# Mutations in a minibinder against a DUF2237 domain-containing protein

The target is a bacterial DUF2237 domain-containing protein; the sequence used may be one domain of it.

Target sequence: MIKNILGTELLACSYDPMTGAFRDGFCKYSDLDPGLHIVAAKVTEGFLEWNKARGNDLVSPKPQWSFPGLKPGDWWCICMGVWLKSKEAGHPLHLRLESCNEKMLEYVSLETLKAWEYKE

Starting binder sequence: NLERKGLAIIINAYVVVGDADADTKAEARRRLRRTLAELGSRELFKELFRAELKNLSDEEKDEAIAEVMKEIGLQ

Folding the sequences together gives this model.
């Protein structure tokens, strides 16, 4: 059983858009993935604009790569490093905690991650 | 094993073309080159890569593979 940061079963982050390093909807850890796409985050306009300005265009679709292009409000498995940099830069993203891979605890305390829980 | 190498190819191809920082893309390119070197055959590398591409026409698969080969310096 793959676990989330709460110690329970890892839940899907999103099937629409279909996210994950394996494009199966889950923020799974793999040592094959240098990006560590383990952070289930809700993207915002500010985050998308910040990334585009720094050369990381997350808005434009790339259908041959199963990348649909992201819109504000979408849930996506974000790179661990990108989430941290965005937070430091003033563009933090809220988290779907049950879909955040337990591997995140190697980088950020549970207390900090819980503080960023997305609440409707 | 060949299944794991196929996964390494598709996962790192996603990184190279899309949703990561420049440093992470550089690492993904290195990993793709390593996988190619370990396989010892461009034909086998492309065959494994093609097997991982879903829901694309043969022409779209050829284009995707060519894009990644160009990214790792094998135009």
């Amino acid at each position: 059983m793959i676990k989330n940061i709460l110690g329970t079963e890892l839940l899907a982050c999103s099937y629409d858009p279909m996210t994950g390093a394996f494009r199966d909807g889950f923020c799974k850890y793999s040592d094959l993935d240098p990006g560590l796409h383990i952070v289930a985050a809700k993207v915002t306009e500010g985050f998308l604009e910040w990334n585009k300005a720094r050369g990381n265009d997350l808005v434009s679709p790339k259908p041959q790569w199963s990348f649909p292009g992201l819109k504000p409000g979408d849930w996506w498995c974000i790179c661990m490093g990108v989430w941290l940099k965005s937070k430091e830069a003033g563009h933090p993203l809220h988290l779907r905690l049950e879909s955040c891979n337990e591997k995140m605890l190697e980088y950020v305390s549970l207390e900090t991650l819980k503080a960023w829980e997305y609440k409707e | 094993n060949l299944e794991r190498k196929g996964l390494a190819i598709i996962i790192n191809a996603y990184v190279v073309v899309g949703d990561a920082d420049a440093d992470t893309k550089a690492e993904a390119r290195r990993r793709l080159r390593r996988t190619l070197a370990e396989l010892g055959s461009r034909e086998l590398f492309k065959e494994l890569f093609r097997a991982e591409l879903k829901n694309l026409s043969d022409e779209e698969k050829d284009e995707a593979i060519a894009e990644v080969m160009k990214e790792i310096g094998l135009q």

Nothing here has been measured in a binding experiment: the structures and the effects of the mutations are all computed predictions.

1. The first variant carries Tyr14→Leu in helix 1 of the binder and is compared with the starting design, which serves as the first reference. The mutation is predicted to be deleterious, by a clear margin, so the reference keeps Tyr14. In the reference, Tyr14 lies against the target's Arg23 and Trp65. Leu14 still reaches Trp65 but loses Arg23, and nearby the binder's Ala8 no longer touches the target's Leu32. A likely reason is that leucine is smaller and lacks the aromatic ring that tyrosine offers to both an arginine and a tryptophan.

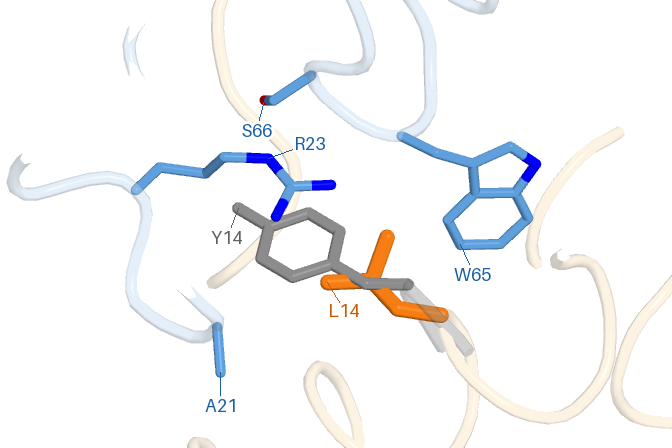
Close-up of Tyr14→Leu, with the old side chain in gray, the new one in orange and the target's Ala21, Arg23, Trp65 and Ser66 in blue. In every panel, a dashed line is a polar contact in that particular model; a bond that most other predictions lack is treated as absent in the text.

2. The next variant combines Ala20→Lys, in the loop after helix 1, with Arg31→Lys in helix 2. Computed binding goes down by a large amount, and neither mutation is kept. Lys20 gains a hydrogen bond to the target's His37, where Ala20 made only marginal contact with Asn56 and Cys79. Arg31 hydrogen-bonds to the backbone of the target's Asp31 and Leu32 while resting on Pro34; Lys31 keeps Pro34 and the Asp31 bond but loses the one to Leu32. Lysine has fewer hydrogen-bonding groups than arginine, which may contribute, though the pair does not show which mutation costs more.

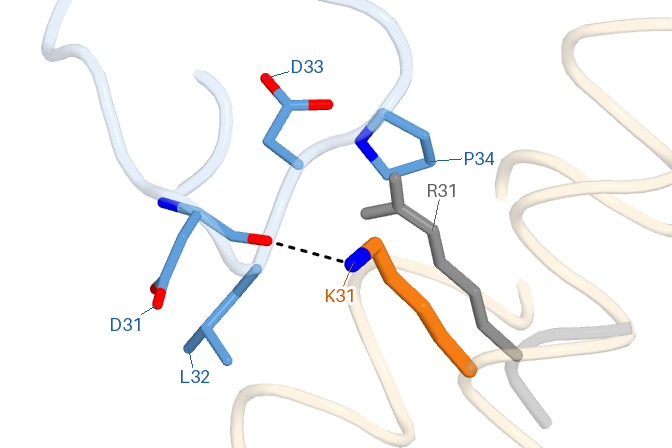
Close-up of Arg31→Lys, with the target's Asp31, Leu32, Asp33 and Pro34.

3. Here Ala20→Val, in the same loop, is paired with Leu56→Thr, in the loop before helix 4. The variant scores below the reference, which is retained. Val20 now packs against the target's Cys79, and Thr56 still touches Gln64 as Leu56 did. The losses are elsewhere: the binder's Asp21 gives up its salt bridge with the target's Arg54, and Glu27 leaves Pro34. The bulkier valine may disturb the loop that positions Asp21, but with two mutations made together this remains a guess.

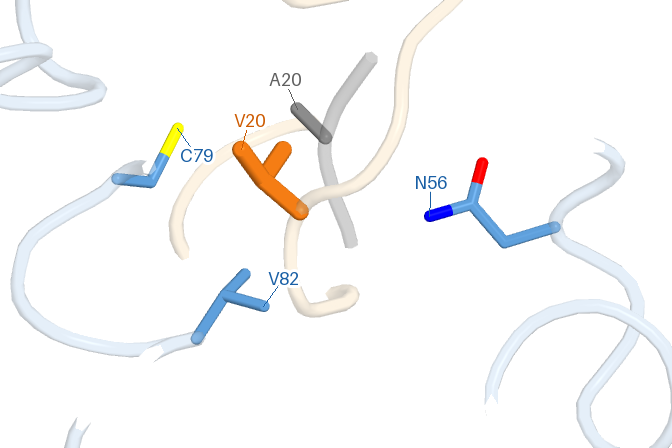
Close-up of Ala20→Val, with the target's Asn56, Cys79 and Val82.

4. Arg4→Gln, near the start of helix 1, is tested alone. It is predicted to diminish binding strongly, and Arg4 stays in the reference. Arg4 forms a salt bridge with the target's Asp31 and also covers Leu32. Gln4 has no such bridge and only grazes Leu32, while the binder's Leu7 loses its contact with Phe22. The probable cause is charge: glutamine is polar but neutral, so it cannot replace arginine opposite an aspartate.

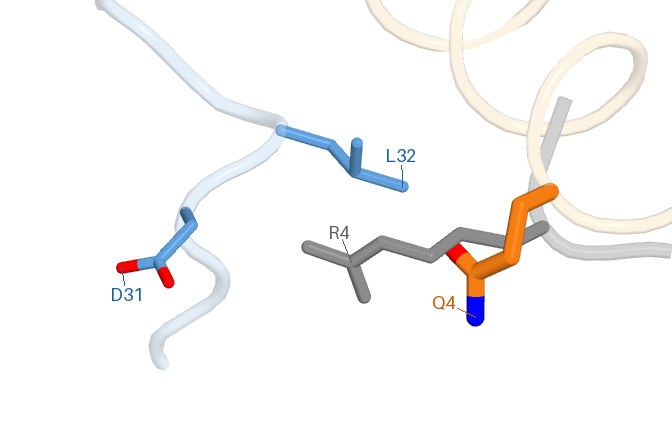
Close-up of Arg4→Gln, with the target's Asp31 and Leu32.

5. This variant changes two helix 1 residues, Ile11→Tyr and Val15→Asn. Computed binding falls far below the reference, which is unchanged. In the reference, Ile11 sits against the target's Phe22, Leu32 and Asp33, and Val15 against Pro34. The model of the variant is too uncertain to say what Tyr11 and Asn15 touch. One plausible factor is that asparagine puts a polar group where valine met a proline, but the two effects cannot be separated.

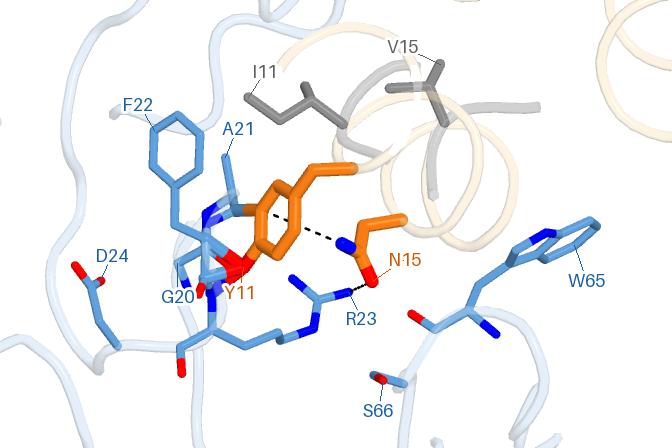
Close-up of Ile11→Tyr and Val15→Asn, with the target's Gly20, Ala21, Phe22, Arg23, Asp24, Trp65 and Ser66.

6. Arg31→Phe returns to helix 2, this time as a single mutation. It is predicted to be highly deleterious, so the reference still has Arg31. Phe31 keeps the contact with the target's Pro34 but makes neither of arginine's hydrogen bonds to the backbone of Asp31 and Leu32. The binder's Val15 and Thr24 also come away from Pro34. Phenylalanine's side chain cannot hydrogen-bond in this way, and that loss probably outweighs its greasy contact with the proline.

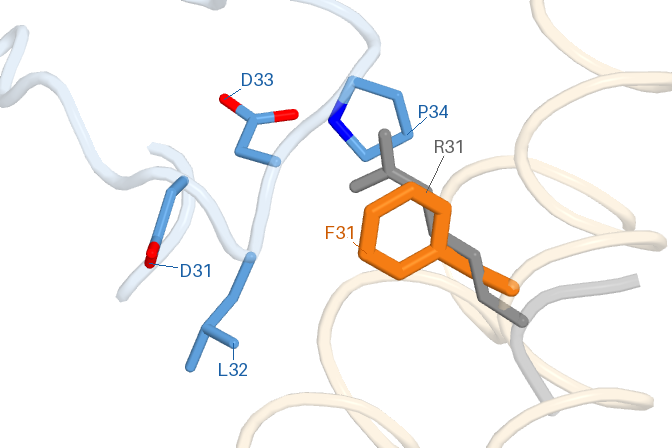
Close-up of Arg31→Phe, with the target's Asp31, Leu32, Asp33 and Pro34.

7. Gly18→Gln alters the loop directly after helix 1. The variant scores far below the reference, and Gly18 is retained. Gly18 lies close to the target's Asn56 and Lys62 with little contact; Gln18 instead packs against Trp65. The whole binder shifts in the model, and Arg4 loses both its salt bridge with Asp31 and its contact with Leu32, while Leu7 loses Phe22. It seems likely that there is too little room here for a long side chain, so the binder moves to accommodate it.

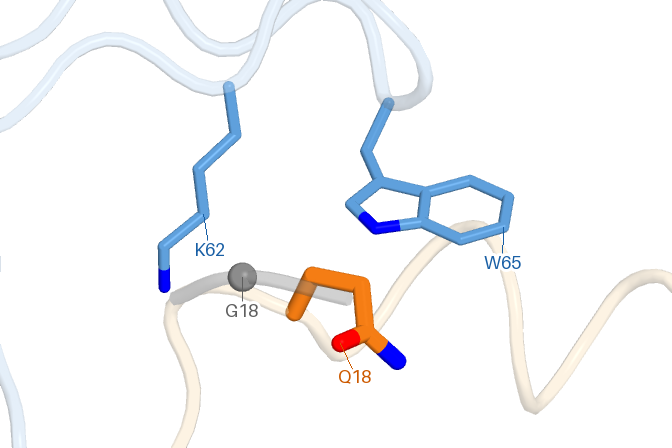
Close-up of Gly18→Gln, with the target's Lys62 and Trp65.

8. Ile11→Gln in helix 1 is combined with Asp21→Glu in the following loop. Together they are predicted to diminish binding severely; neither enters the reference. Ile11 contacts the target's Phe22, Leu32 and Asp33, and Asp21 forms salt bridges with Arg54 and Lys85. No reliable placement of the variant is available, so its new contacts cannot be described. Glutamine is a polar substitute in a largely hydrophobic spot, which may explain part of the drop. Glutamate keeps the negative charge of Asp21 on a longer side chain, and its own effect is unresolved.

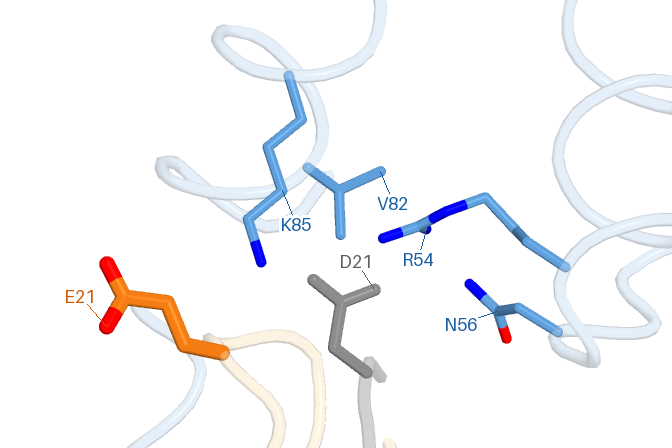
Close-up of Asp21→Glu, with the variant laid onto the earlier design's pose and the target's Arg54, Asn56, Val82 and Lys85 shown.

9. Val15→Leu in helix 1 is made together with Glu67→Lys in helix 4. Computed binding goes down plainly, and the reference stands. Leu15 keeps the target's Pro34 and adds His37. Glu67, which hydrogen-bonds to Gln64 and Trp65 and lies against the tryptophan, is replaced by a lysine with no lasting contact to the target. The lost Glu67 contacts are the more visible cost, perhaps because the charge is reversed, but the share owed to Leu15 is unknown.

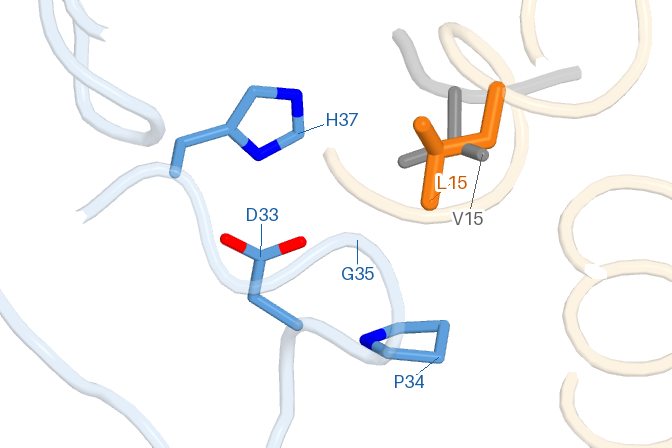
Close-up of Val15→Leu, with the target's Asp33, Pro34, Gly35 and His37.

10. Two small changes come together: Thr24→Ser in helix 2 and Ala64→Ser in helix 4. The pair is predicted to be strongly deleterious, leaving the reference as it was. Thr24 rests on the target's Pro34 and Ala64 on Trp65. The modelled position of the variant is not dependable, so the fate of these contacts is unclear. Serine lacks threonine's methyl group and is more polar than alanine, so both sites may lose some hydrophobic contact, although a drop this large is not explained by that alone.

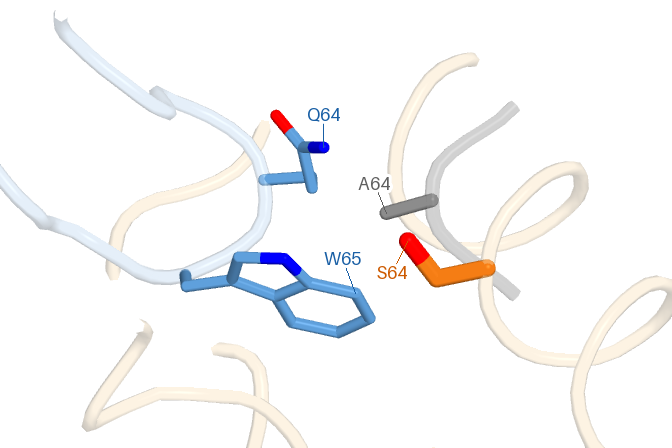
Close-up of Ala64→Ser, with the target's Gln64 and Trp65.

11. Glu52→Gln, in helix 3, is a single mutation that removes a negative charge. It is predicted to be beneficial, and the variant becomes the new reference. Neither Glu52 nor Gln52 has a steady contact with the target. Elsewhere, Tyr14 gains the target's Ser66, Asp19 gains Ile78, and the backbone of Ala20 hydrogen-bonds to Asn56, while Ala64 leaves Trp65. The contacts do not show how a residue away from the interface brings this about.

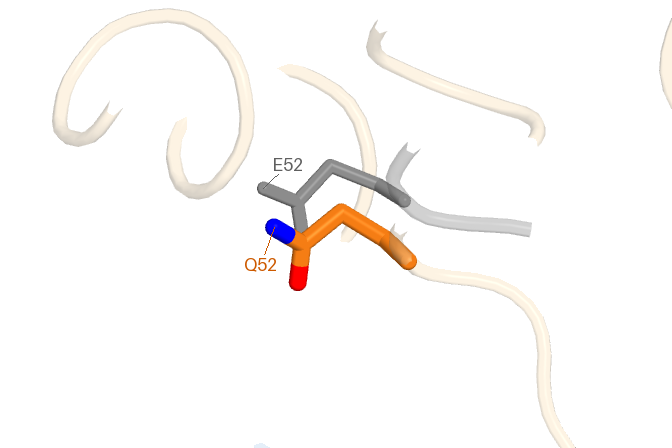
Close-up of Glu52→Gln, with no target residue near enough to be drawn.

12. Against the Gln52 reference, this variant tests Val15→Ile in helix 1 with Lys54→Gly in the loop after helix 3. It scores below the reference, so both mutations are dropped. Ile15 holds the target's Pro34 and adds His37, much as Leu15 did. Residue 54 touches nothing on the target in either form. However, Asp19 loses its hydrogen bond to His37, and the backbone of Gly18 loses one to Asn56. The larger Ile15 may crowd Asp19 near His37, though the flexible glycine could equally be responsible.

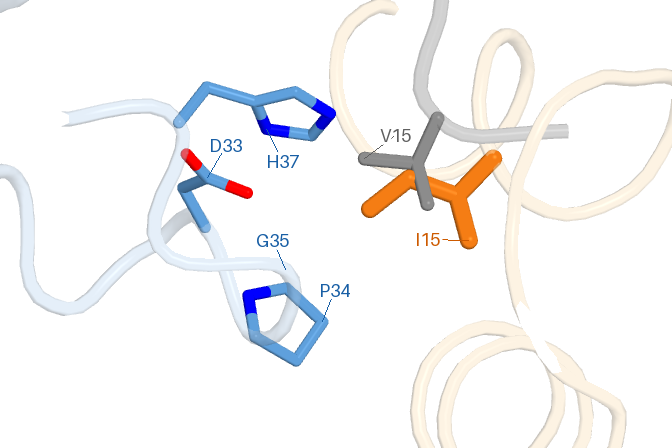
Close-up of Val15→Ile, with the target's Asp33, Pro34, Gly35 and His37.

13. Lys25→His in helix 2 is joined by Glu67→Ala in helix 4. Computed binding drops sharply, and the reference keeps Lys25 and Glu67. Lys25 hydrogen-bonds to the target's Asn56; His25 has no steady contact. Ala67 still touches Trp65, as Glu67 does. The hydrogen bond from the backbone of Ala20 to Asn56 also disappears. Histidine is shorter than lysine and may not reach the asparagine, but the contribution of Ala67 cannot be ruled out.

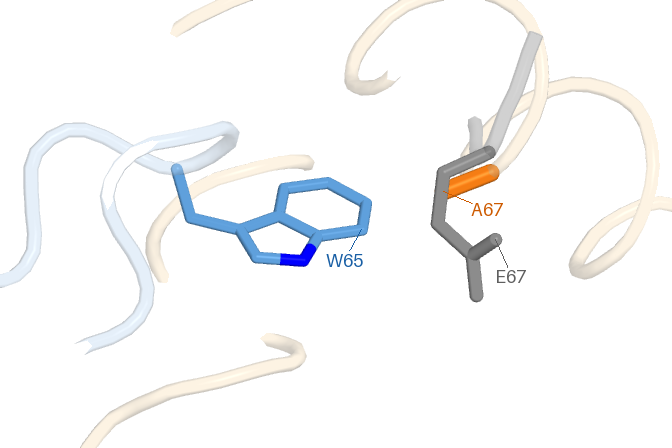
Close-up of Glu67→Ala, with the target's Trp65.

14. Thr24→Val in helix 2 and Leu56→Val in the loop before helix 4 are introduced together. The pair is predicted to boost binding, and both mutations are carried into the reference. Val24 stays on the target's Pro34, as Thr24 was. Val56 packs on Ser66, whereas Leu56 made only slight contact with Pro63 and Gln64. Around them, Leu53 gains Trp65, Glu60 gains Pro63, and the backbone of Val17 hydrogen-bonds to Lys62. Valine is less polar than threonine, which may suit the proline, but the gain belongs to the pair.

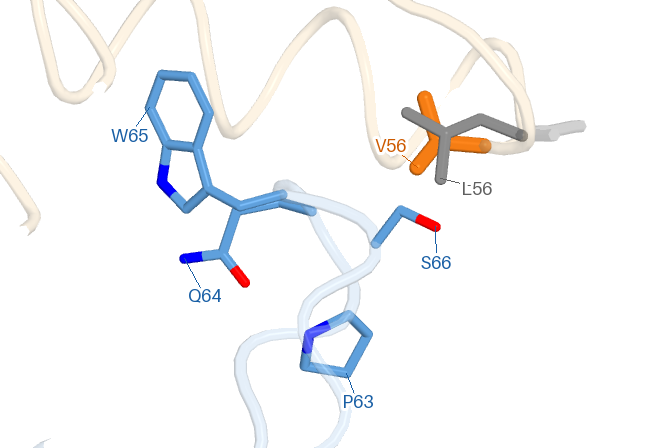
Close-up of Leu56→Val, with the target's Pro63, Gln64, Trp65 and Ser66.

15. Val24→Thr restores the earlier helix 2 residue, alongside Glu47→Ala in helix 3. Predicted binding is much weaker, and Val24 and Glu47 remain. Thr24 still lies on the target's Pro34, and residue 47 has no steady target contact before or after. Hydrogen bonds to Asn56 from Lys25 and from the backbone of Ala20 are lost, as is Val56's contact with Ser66. The result fits a preference for the less polar valine beside Pro34, but the second mutation prevents a firm conclusion.

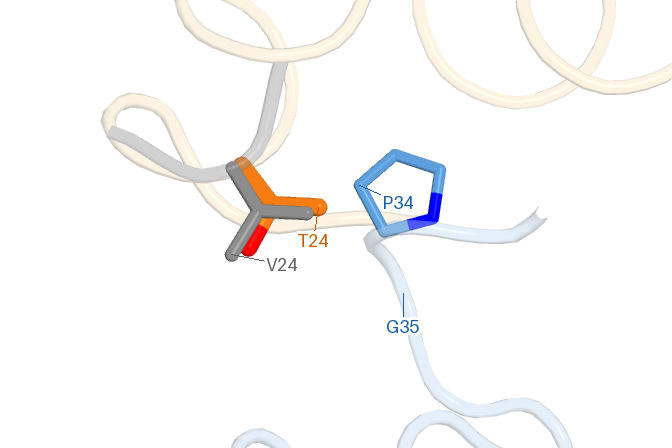
Close-up of Val24→Thr, with the target's Pro34 and Gly35.

16. Ala13→Lys places a long, charged side chain in the middle of helix 1. It is predicted to be very harmful, and the reference retains alanine. Both residues touch the target's Trp65. With Lys13, though, Leu53 loses Trp65, Val56 loses Ser66, and the backbone of Val17 loses its hydrogen bond to Lys62. The small alanine probably lets neighbouring parts of the binder close around the tryptophan, where a lysine needs more room.

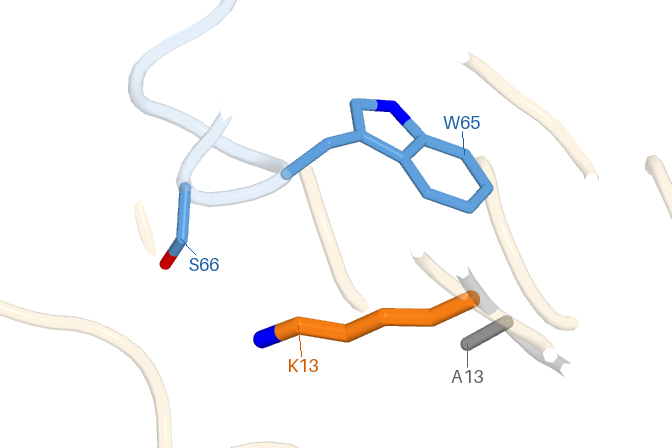
Close-up of Ala13→Lys, with the target's Trp65 and Ser66.

17. Ala28→Ile in helix 2 is paired with Asn55→Met in the loop before helix 4. The variant scores far below the reference, and neither mutation is adopted. Ile28 packs on the target's Pro34, which Ala28 only brushes, while Met55 loses Asn55's faint contact with Ser66. In exchange, Asn12 no longer hydrogen-bonds to the backbone of Leu32, and Val15 moves from Pro34 to His37. The bulk of isoleucine may push helix 1 out of place, but Met55 could also contribute.

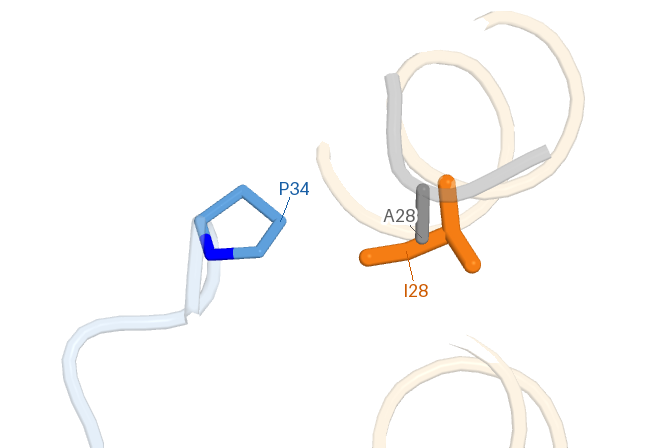
Close-up of Ala28→Ile, with the target's Pro34.

The best design overall is the variant from trial 14. It differs from the start by Thr24→Val, Glu52→Gln and Leu56→Val, and its computed binding is far above that of the starting design.

Final binder sequence: NLERKGLAIIINAYVVVGDADADVKAEARRRLRRTLAELGSRELFKELFRAQLKNVSDEEKDEAIAEVMKEIGLQ

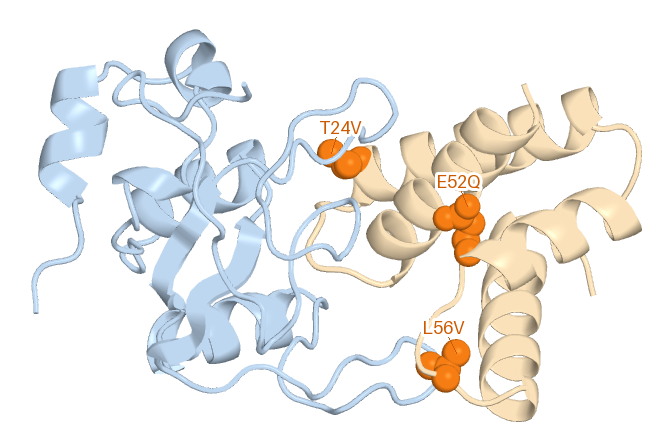
The whole final complex, with the target in pale blue, the binder in pale orange and the side chains that differ from the start as orange spheres.

**What this target wants from a binder**

The predictions favor a helix 1 that presents a positive charge to the target's Asp31, hydrophobic side chains to Phe22 and Leu32, and an aromatic ring to Arg23 and Trp65. Arg4, Ile11 and Tyr14 fill these roles. The evidence is clearest for Arg4 and Tyr14, which were changed alone; both replacements of Ile11 came with a second mutation. Small residues are favored at Ala13 and Gly18, where a long side chain alone is predicted to cost a great deal.

Around Pro34, the predictions favor valine at positions 15 and 24, with some doubt because every change there had a partner. Arg31 is better supported: phenylalanine alone scores far lower, and lysine does so in a pair, so a side chain that hydrogen-bonds to the backbone of Asp31 and Leu32 seems worth keeping. Extra contact with Pro34 or His37 is not enough by itself, as the variants with larger residues at 15 and 28 suggest.

At the other edge, Asp21 faces Arg54 and Lys85, Lys25 reaches Asn56, and Glu67 meets Gln64 and Trp65. Keeping all three is the cautious choice, although none was tested alone. Valine at position 56 is favored only as part of its pair with Val24. Finally, Glu52→Gln shows that a residue without target contact can still shift the prediction, for reasons the contacts leave open.